# Fitting an antibody to an acidic face of HU

How can a binder grip a surface where acidic side chains sit among nonpolar ones, with basic groups close by? Covering a charge strips away its water, so the binder must offer something in return while still fitting the oily patches. That is the problem posed by this site on DNA-binding protein HU from Bacillota.

Target sequence: MNKKELVEIVSVKHDLTKKEADILVDTVFDTMIETMMNGEKVLISGFGTFKVNERKARKGVSPKTKEAILIPESRTITFKPSNKLKDAMN

The binder is an antibody Fv, made of the variable domains of a heavy chain (HC) and a light chain (LC).

Starting design: VH: EVQLVQSGAEVKKPGSSVKVSCKASGGSFRNSSISWVRQAPGQGLEWMGVIIPIEGYINYAQKFQGRVTITADESTSTAYMELSSLRSEDTAVYYCARVLLGGPFRIYWGQGTLVTVSS VL: NFMLTQPHSVSESPGKTVTISCTRSSGGSGSLFVQWYQQRPGSAPTTVIYESNRRPSGVPDRFSGSIDSSSNSASLTISGLKTEDEADYYCQSTKFFRMILVFGGGTKLTVL

Predicted complex (target, then binder):
Amino acid sequence: MNKKELVEIVSVKHDLTKKEADILVDTVFDTMIETMMNGEKVLISGFGTFKVNERKARKGVSPKTKEAILIPESRTITFKPSNKLKDAMN
Amino acid sequence: EVQLVQSGAEVKKPGSSVKVSCKASGGSFRNSSISWVRQAPGQGLEWMGVIIPIEGYINYAQKFQGRVTITADESTSTAYMELSSLRSEDTAVYYCARVLLGGPFRIYWGQGTLVTVSS
Amino acid sequence: NFMLTQPHSVSESPGKTVTISCTRSSGGSGSLFVQWYQQRPGSAPTTVIYESNRRPSGVPDRFSGSIDSSSNSASLTISGLKTEDEADYYCQSTKFFRMILVFGGGTKLTVL
């Protein structure tokens, strides 16, 4: 299922225009992304938690050249399903 | 080092098309967002659209839908913006704006390409 | 679907401090996430603040950014103003799901 299909389901189930459903779906995801871009977790009770993991720039050693390098800062997002969601899958 | 180099200035007649190039160096080209932003003389910055090559994703501003085409060539690390049916109000400096995905949200700007539309 | 509003112009004397505001319209619901760009006449924009309060290498520490979530606004603060700071300043935010860049109208800073 992709975004277009999700919007269509929301549109049909709630008797919304496709444009109105687009806006609602965009708002949900934009809010979650903005929160995570500011380093804050997103906790959706019954679904799970999105966590932002940040590594600061640091000195390291190239595994290929064995020379000192600067490892740039990086950011990752991890998802941990809630117990409620895990139980529903089983 | 991240660097964006755009094609040179162009003078165009109304009704014609222009295609501006943006060659990117540094970082992963395919794992980037490349936006096009224009600025008319004395005016602010106006977003036109974006391409994300790794996702095959393209999005155009509604104002330019039907007139703008954004493409990317991964083999040359070059993005393109083509604007058709040119009018005098399309006279502007056109910028490419790149974000390396997976890192900090930081835009790297091309030097700009002046497109003048006159009869 | 939101707009970013900036004052049209600000001015201040060399050595003083100026603050340029950027207010998001009611269309935003998350924490405001803002970049700031400096543009001198005839030049491309350059980043002075990214991710609301971070400075790129080479940008003096007299440039700082802040967010006020209660007023849905961001601020660029420039202390110790120099005549070289005279430029246009744009705030920018992103609708990330569709990767839409939203720019403020720009603020002309005059250093008198």
């Amino acid at each position: 299922m992709n975004k277009k299909e999700l919007v269509e389901i929301v549109s049909v189930k709630h008797d919304l225009t496709k444009k109105e459903a687009d806006i609602l779906v965009d708002t949900v995801f934009d809010t979650m992304i903005e929160t995570m871009m500011n380093g804050e977790k997103v906790l959706i009770s019954g679904f799970g938690t999105f966590k932002v993991n940040e590594r600061k720039a640091r000195k390291g050693v190239s595994p290929k050249t064995k020379e000192a390098i600067l490892i740039p800062e990086s950011r990752t997002i991890t998802f941990k399903p809630s117990n409620k969601l895990k139980d529903a899958m089983n | 080092e991240v660097q964006l180099v755009q094609s040179g200035a162009e003078v165009k007649k109304p009704g014609s098309s222009v295609k501006v190039s943006c060659k990117a160096s540094g970082g992963s080209f395919r794992n980037s967002s490349i936006s096009w932003v224009r600025q008319a003389p004395g005016q602010g910055l106006e977003w036109m659209g974006v391409i994300i090559p790794i996702e095959g994703y393209i999005n155009y501003a509604q104002k330019f839908q039907g007139r703008v085409t954004i493409t990317a060539d991964e083999s040359t690390s070059t993005a393109y913006m083509e604007l058709s049916s040119l009018r005098s109000e399309d006279t502007a400096v056109y910028y490419c704006a790149r974000v390396l995905l997976g890192g900090p949200f930081r835009i790297y700007w091309g030097q700009g390409t002046l497109v003048t539309v006159s009869s | 679907n939101f707009m970013l509003t900036q004052p049209h112009s600000v001015s201040e004397s060399p050595g003083k401090t100026v603050t340029i505001s950027c207010t998001r319209s009611s269309g935003g619901s998350g924490s405001l996430f803002v970049q700031w760009y400096q543009q001198r006449p005839g030049s491309a924009p350059t980043t002075v603040i990214y991710e609301s309060n971070r400075r790129p290498s080479g940008v003096p520490d007299r440039f700082s950014g802040s967010i006020d979530s209660s007023s849905n606004s961001a601020s660029l603060t420039i202390s110790g103003l120099k005549t070289e700071d005279e430029a246009d300043y744009y705030c920018q935010s992103t609708k990330f799901f569709r990767m839409i860049l939203v720019f403020g109208g720009g603020t002309k800073l005059t250093v008198l």

All structures and changes in binding described here come from computation, not measurement. Numbering runs sequentially along each chain and follows no antibody scheme. Binder residues carry HC or LC, and residues without a prefix belong to HU. Each trial alters the working design, the best so far, and is compared with it.

At the start, LC CDR3 lies against helical residues of HU, LC CDR1 meets E34 and M37, and LC CDR2 reaches E54, E73 and R75. HC P104 rests against E73.

## Trial 1: LC R98K

Q: LC R98, in CDR3, forms salt bridges with D22 and D26 and lies against D26, near the like charge of K3. Does the antibody bind HU better with lysine here?

A: Yes, it is predicted to bind better. Lysine keeps the same contacts, although LC F97 loses touch with I33. Its shorter side chain may fit the two aspartates more comfortably, but the contacts do not explain the gain. LC R98K enters the working design.

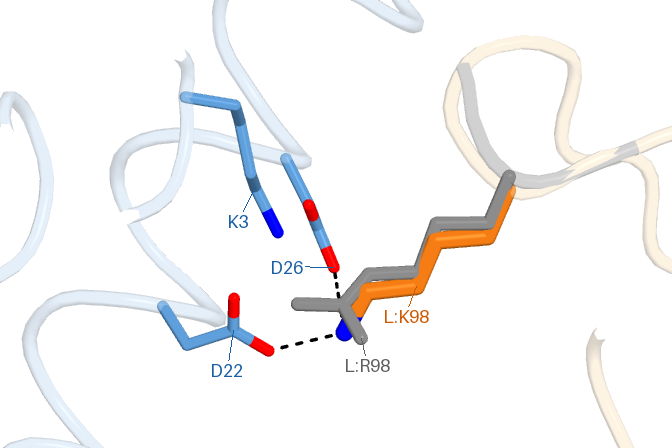
LC R98K, with the old side chain in gray, the new one in orange, and target residues K3, D22 and D26 in blue. Only one of the repeated predictions is pictured each time, with dashes for its possible hydrogen bonds; the text goes by what most predictions agree on, which may be fewer bonds.

## Trial 2: LC L32F

Q: LC L32, in CDR1, only grazes N38. What does phenylalanine do to binding?

A: Nothing notable; predicted binding holds steady. The new residue hydrogen-bonds to N38 through its backbone, which suggests that the ring itself has little to do. Leucine stays.

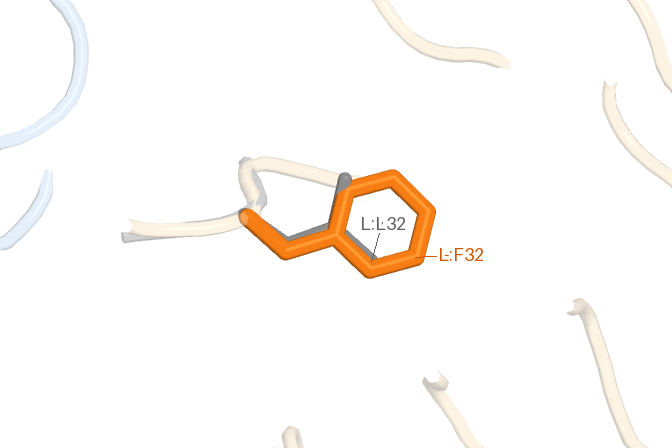
LC L32F, with no target residue near enough to be drawn.

## Trial 3: HC F105Y

Q: HC F105, in CDR3, makes marginal contact with M37. Does tyrosine make the antibody bind better?

A: No, computed binding stays about the same. Tyrosine settles against M37, while LC F96 loses its contact with E34, so gain and loss may cancel. The substitution is not kept.

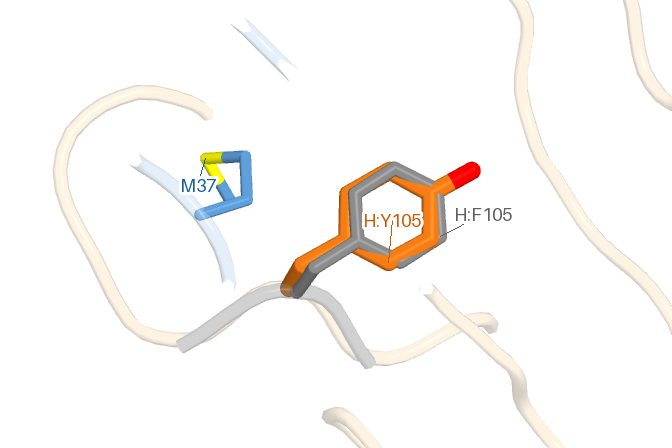
HC F105Y beside target residue M37.

## Trial 4: LC F97D

Q: LC F97, in CDR3, lies against K3, D26 and F29, and its backbone hydrogen-bonds to D30. Does aspartate leave binding unchanged?

A: No, predicted binding drops sharply, and the variant cannot be placed reliably on HU. Aspartate probably gives up nonpolar packing while bringing a negative charge close to D26 and D30. The working design is unchanged.

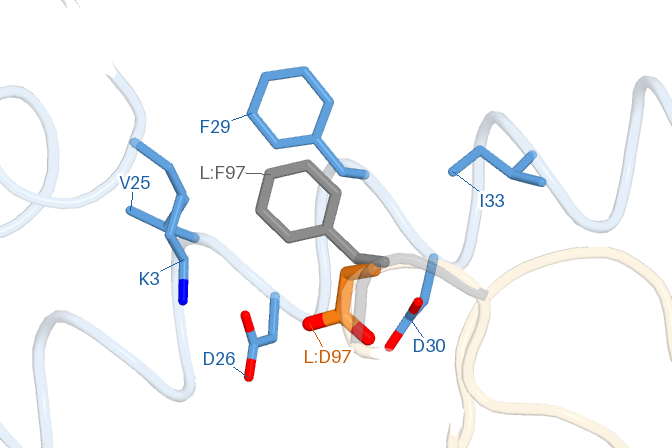
LC F97D laid onto the working design's pose, with target residues K3, V25, D26, F29, D30 and I33.

## Trial 5: LC N53K

Q: LC N53, in CDR2, has no lasting contact with HU. Which way does affinity move with lysine?

A: Upward, in the prediction, although lysine finds no stable partner either. Elsewhere, LC S31 gains a hydrogen bond to N38, framework residue LC I67 meets N38, and LC F97 regains I33, while LC K98 stops packing against D26. Added positive charge may suit this acidic face from a distance, but no direct contact accounts for the result. LC N53K is carried forward.

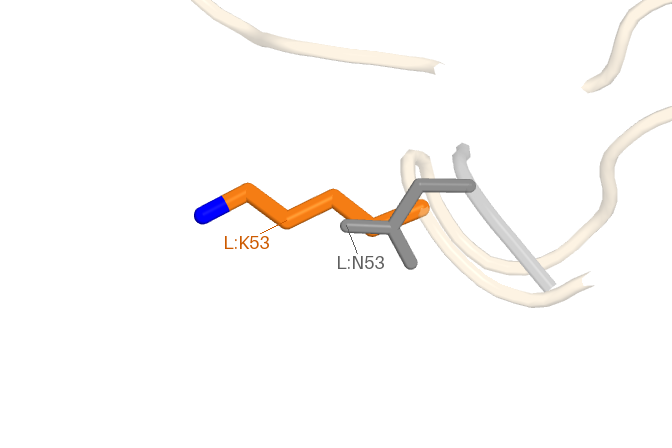
LC N53K, with no target residue close enough to show.

## Trial 6: LC E51R

Q: LC E51, in CDR2, forms a salt bridge with R75 on a strand of HU. Does the antibody bind better with arginine here?

A: No, it is predicted to bind far worse, and no dependable pose emerges. Reversing the charge likely turns attraction to R75 into repulsion. Glutamate stays.

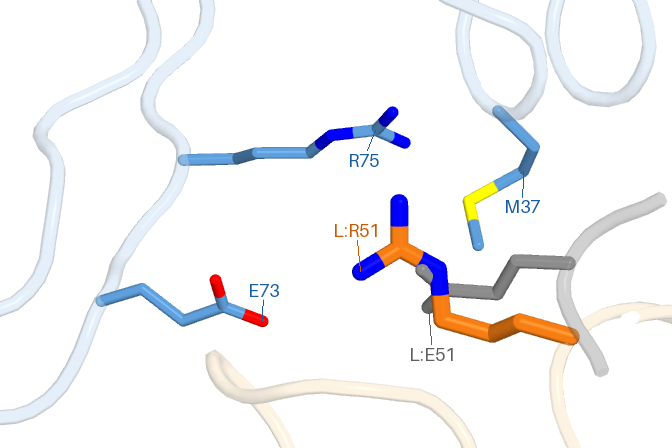
LC E51R with target residues M37, E73 and R75.

## Trial 7: LC S31I

Q: LC S31, in CDR1, hydrogen-bonds to N38 and E40, and its backbone also bonds to N38. What does isoleucine do to binding?

A: It weakens predicted binding. Isoleucine merely brushes E34 and N38. LC L32 and LC S52 lose hydrogen bonds to N38 and LC F33 loses its packing against E34, though LC K98 again lies against D26. The small hydroxyl side chain seems to support a polar network that a branched hydrocarbon cannot join. Serine is retained.

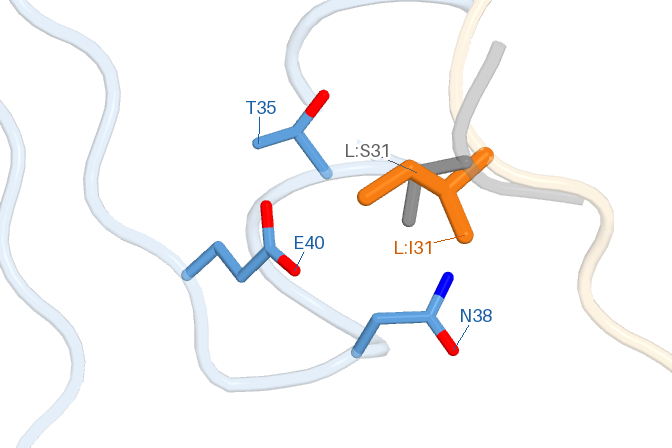
LC S31I with target residues T35, N38 and E40.

## Trial 8: LC F97T

Q: LC F97 now touches K3, D26, F29 and I33 and keeps its backbone bond to D30. Does threonine make the antibody bind better?

A: Yes, computed binding goes up. Threonine nestles against D26, F29 and D30, keeps the backbone bond and adds hydrogen bonds to both aspartates. It no longer reaches K3 or I33, and LC F96 loses contact with E34. A compact side chain that still offers nonpolar surface may fit here better than a large ring. LC F97T joins the working design.

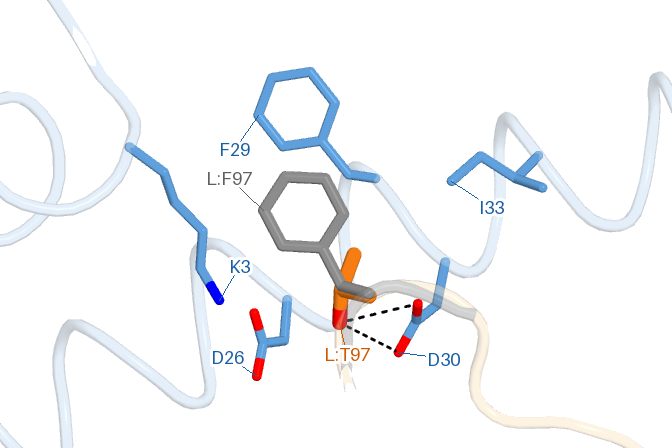
LC F97T with target residues K3, D26, F29, D30 and I33.

## Trial 9: LC R54G

Q: LC R54, in CDR2, forms salt bridges with E54 and E73 but sits near the positive R75. Does glycine leave binding unchanged?

A: Yes, predicted binding is essentially unchanged, even though glycine makes no lasting contact. Relief from repulsion by R75 may offset the lost bridges. The working design keeps arginine.

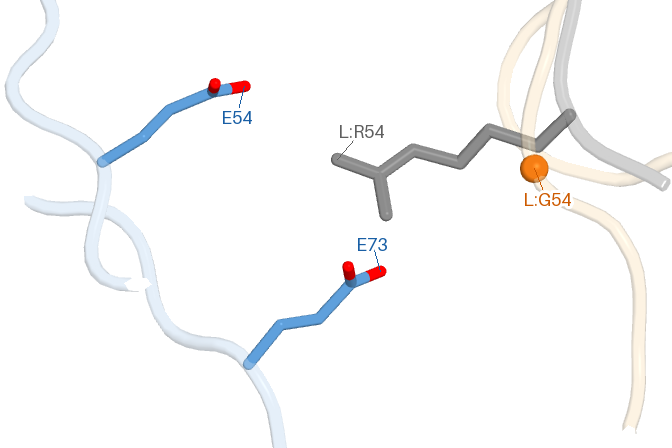
LC R54G with target residues E54 and E73.

## Trial 10: LC F33Y

Q: LC F33, in CDR1, rests against E34, M37 and N38, with a backbone hydrogen bond to E34. In which direction does tyrosine move affinity?

A: Downward, as modelled. Tyrosine makes the same contacts, so they do not explain the loss. One possibility is that its hydroxyl sheds water without finding a partner. Phenylalanine stays.

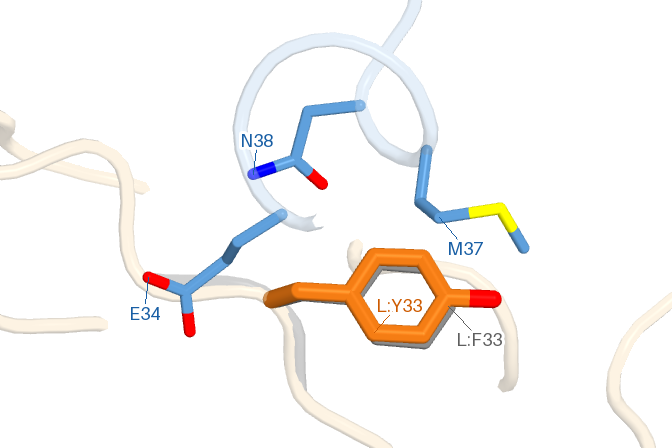
LC F33Y with target residues E34, M37 and N38.

## Trial 11: LC K98T

Q: LC K98 pairs with D22 and D26, close to K3. Does the antibody bind HU better with threonine here?

A: No, it is expected to bind worse. Threonine only skims D26, both salt bridges disappear, and neighbouring LC T97 loses its hydrogen bond to D26. A short, neutral side chain probably lacks the reach and charge that this acidic pair favors. Lysine is kept.

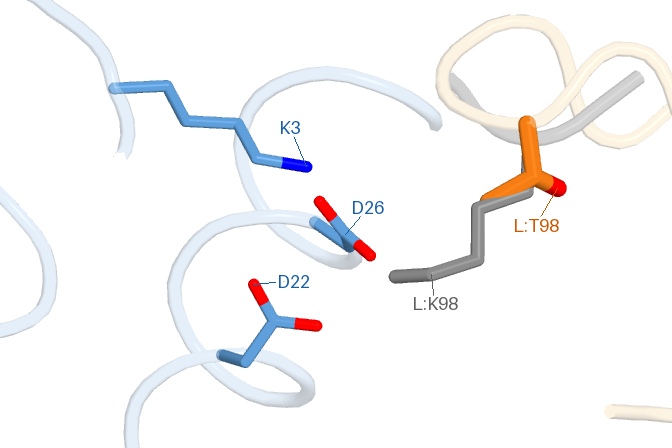
LC K98T with target residues K3, D22 and D26.

## Trial 12: LC S93H

Q: LC S93, in CDR3, hydrogen-bonds to E34. What does histidine do to binding?

A: Nothing notable; computed binding holds steady. Histidine keeps the bond and adds packing against E34, but LC F33 loses its backbone bond to E34 and LC R54 its salt bridge with E54. These changes may balance out. Serine stays.

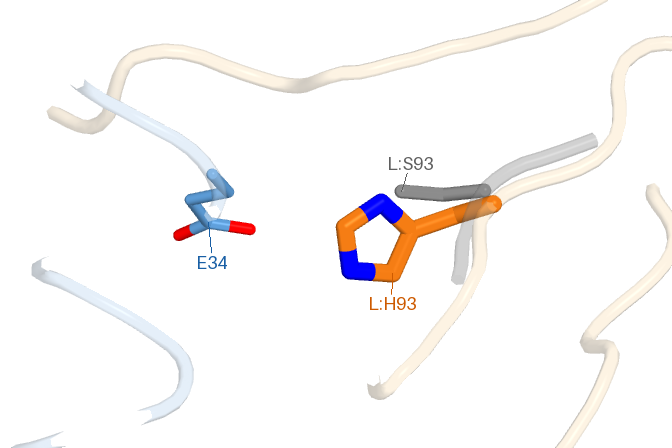
LC S93H beside target residue E34.

## Trial 13: LC T97N

Q: LC T97 hydrogen-bonds to D26 and D30 and fits against both, as well as F29. Does asparagine make the antibody bind better?

A: No, predicted binding is far worse. The antibody shifts on HU, and this position keeps only its backbone bond to D30. Asparagine can form hydrogen bonds but lacks threonine's methyl group, which suggests that polarity alone is not enough beside F29. Threonine remains.

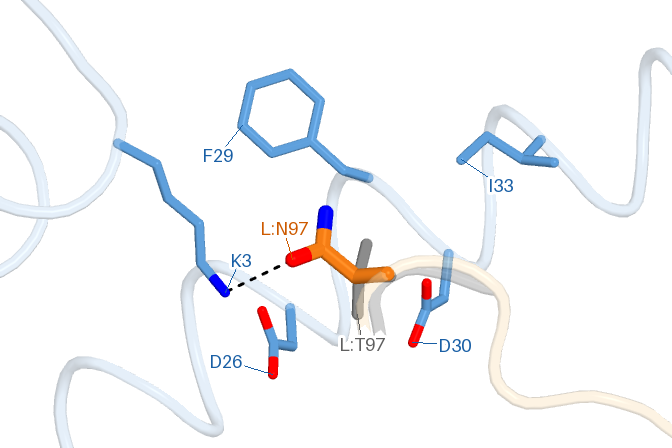
LC T97N with target residues K3, D26, F29, D30 and I33.

## Trial 14: LC F33W

Q: LC F33 lies against E34, M37 and N38, and its backbone bonds to E34. Does tryptophan leave binding unchanged?

A: No, modelled binding goes down. Again the contacts are the same and offer no explanation. Since tyrosine also does worse, the site may prefer a ring with no extra bulk or polar group. The substitution is set aside.

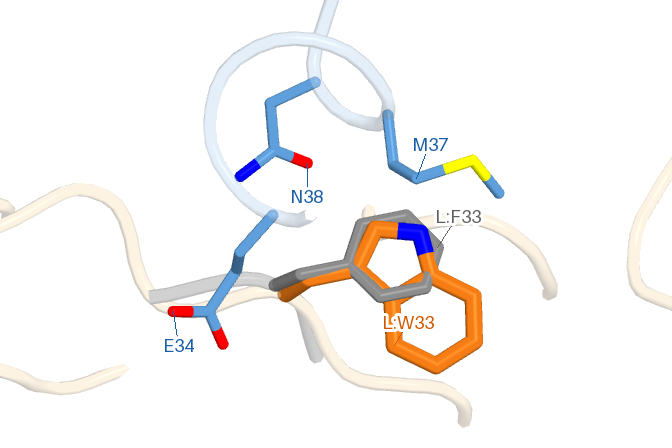
LC F33W with target residues E34, M37 and N38.

## Trial 15: LC K98H

Q: LC K98 bridges D22 and D26. Which way does affinity move with histidine?

A: Predicted affinity moves downward. Histidine hydrogen-bonds to D26 but forms neither salt bridge, and LC T97 loses its own bond to D26. Histidine is mostly uncharged at neutral pH, so it is probably a poor stand-in for lysine, which stays.

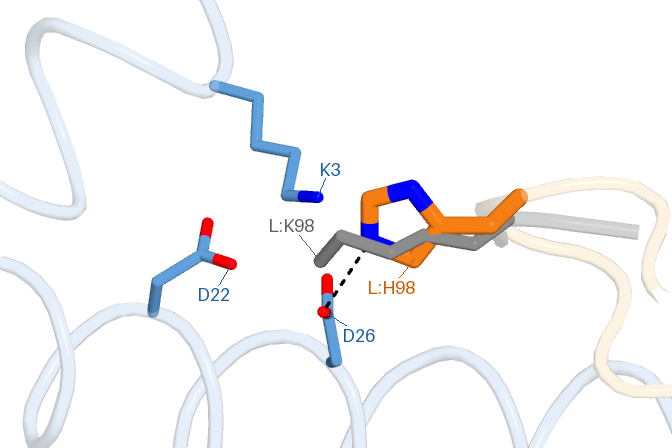
LC K98H with target residues K3, D22 and D26.

## Trial 16: LC E51F

Q: LC E51 pairs its negative charge with R75. Does the antibody bind better with phenylalanine here?

A: No, the prediction is far worse, with no trustworthy placement on HU. A neutral ring and a positive arginine both do badly, which points to the lost salt bridge as a shared cause, though their bulk may also matter. Glutamate is retained.

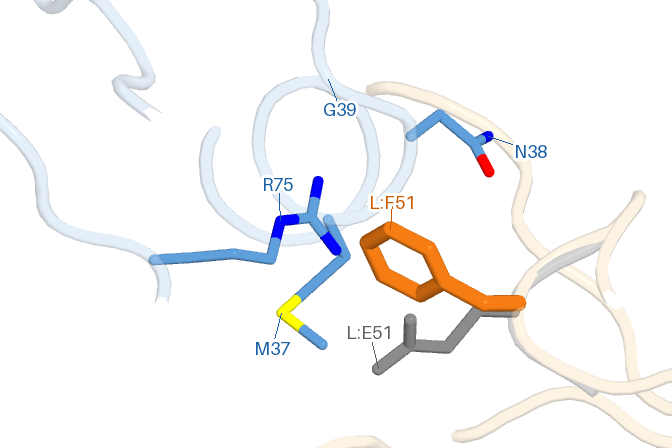
LC E51F laid onto the working design's pose, with target residues M37, N38, G39 and R75.

## Trial 17: LC T97L

Q: LC T97 sits against D26, F29 and D30 and hydrogen-bonds to both aspartates. What does leucine do to binding?

A: Very little; predicted binding holds steady. Leucine lies against K3, D26 and F29 and keeps the backbone bond to D30, while LC F96 regains contact with E34. Added packing apparently can replace threonine's side-chain hydrogen bonds. The working design keeps threonine.

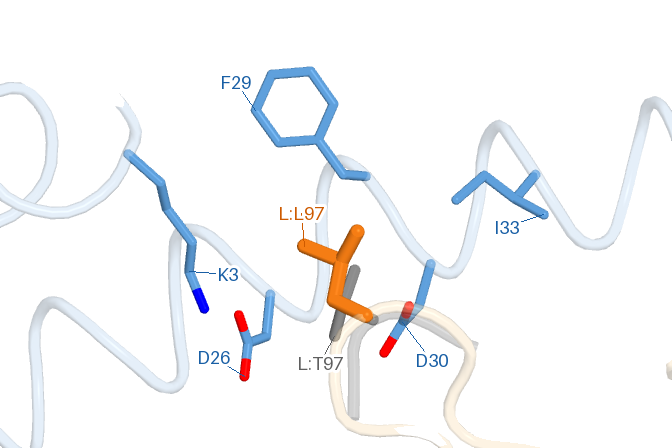
LC T97L with target residues K3, D26, F29, D30 and I33.

## Trial 18: LC K98A

Q: LC K98 holds its salt bridges to D22 and D26 despite nearby K3. Does alanine make the antibody bind better?

A: No, it is computed to bind worse. Alanine has no stable contact with HU, and LC T97 again loses its hydrogen bond to D26. Any relief from repulsion by K3 seems too small to repay the lost bridges. Lysine stays.

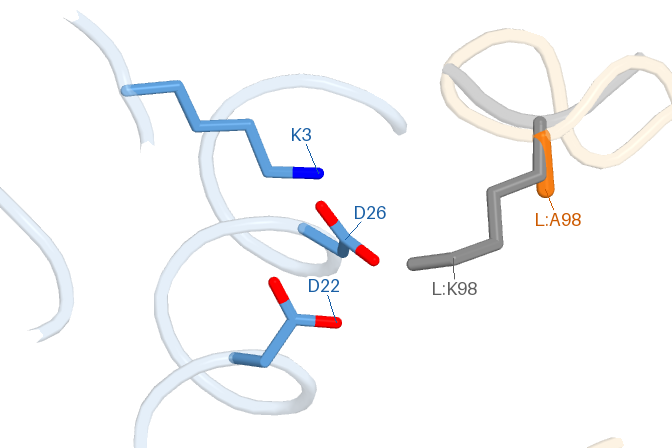
LC K98A with target residues K3, D22 and D26.

## LC N53K/F97T/R98K

The best design overall carries LC N53K/F97T/R98K and an unchanged HC. It is predicted to bind far better than the start, and its interface is modelled with confidence.

Final design: VH: EVQLVQSGAEVKKPGSSVKVSCKASGGSFRNSSISWVRQAPGQGLEWMGVIIPIEGYINYAQKFQGRVTITADESTSTAYMELSSLRSEDTAVYYCARVLLGGPFRIYWGQGTLVTVSS VL: NFMLTQPHSVSESPGKTVTISCTRSSGGSGSLFVQWYQQRPGSAPTTVIYESKRRPSGVPDRFSGSIDSSSNSASLTISGLKTEDEADYYCQSTKFTKMILVFGGGTKLTVL

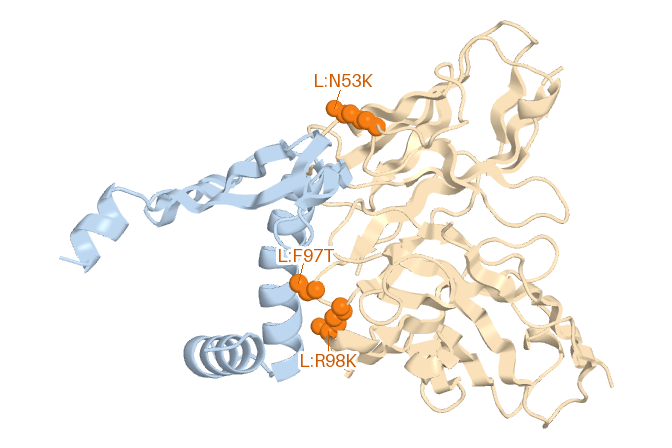
The whole final complex, with HU in pale blue, the antibody in pale orange, and the side chains that differ from the start as orange spheres.

## What HU wants from a binder

The predictions favor an interface carried by the light chain. At LC 98 they favor a positive charge that reaches D22 and D26, with lysine ahead of arginine and of threonine, histidine and alanine. At LC 97 they favor a modestly sized side chain with nonpolar surface for F29: threonine and leucine do about equally well, phenylalanine less well, and aspartate and asparagine very poorly. Next door, LC F96 covers I33 and M37, and the backbones of both LC 96 and LC 97 bond to D30.

In the other loops, the predictions favor glutamate at LC 51 opposite R75, a small hydrogen-bonding serine at LC 31 beside N38 and E40, and a plain phenyl ring at LC 33 against M37. Lysine at LC 53 improves computed binding without a stable contact of its own. The substitutions tried at LC 32, LC 54, LC 93 and HC 105 make little difference, so a visible contact, even a salt bridge, need not add to predicted affinity.

The changes to avoid, on these predictions, are replacing the acid at LC 51 with a bulky neutral or positive residue, putting a short acid or amide at LC 97, removing the charge at LC 98, enlarging the ring at LC 33, and placing a branched hydrocarbon at LC 31.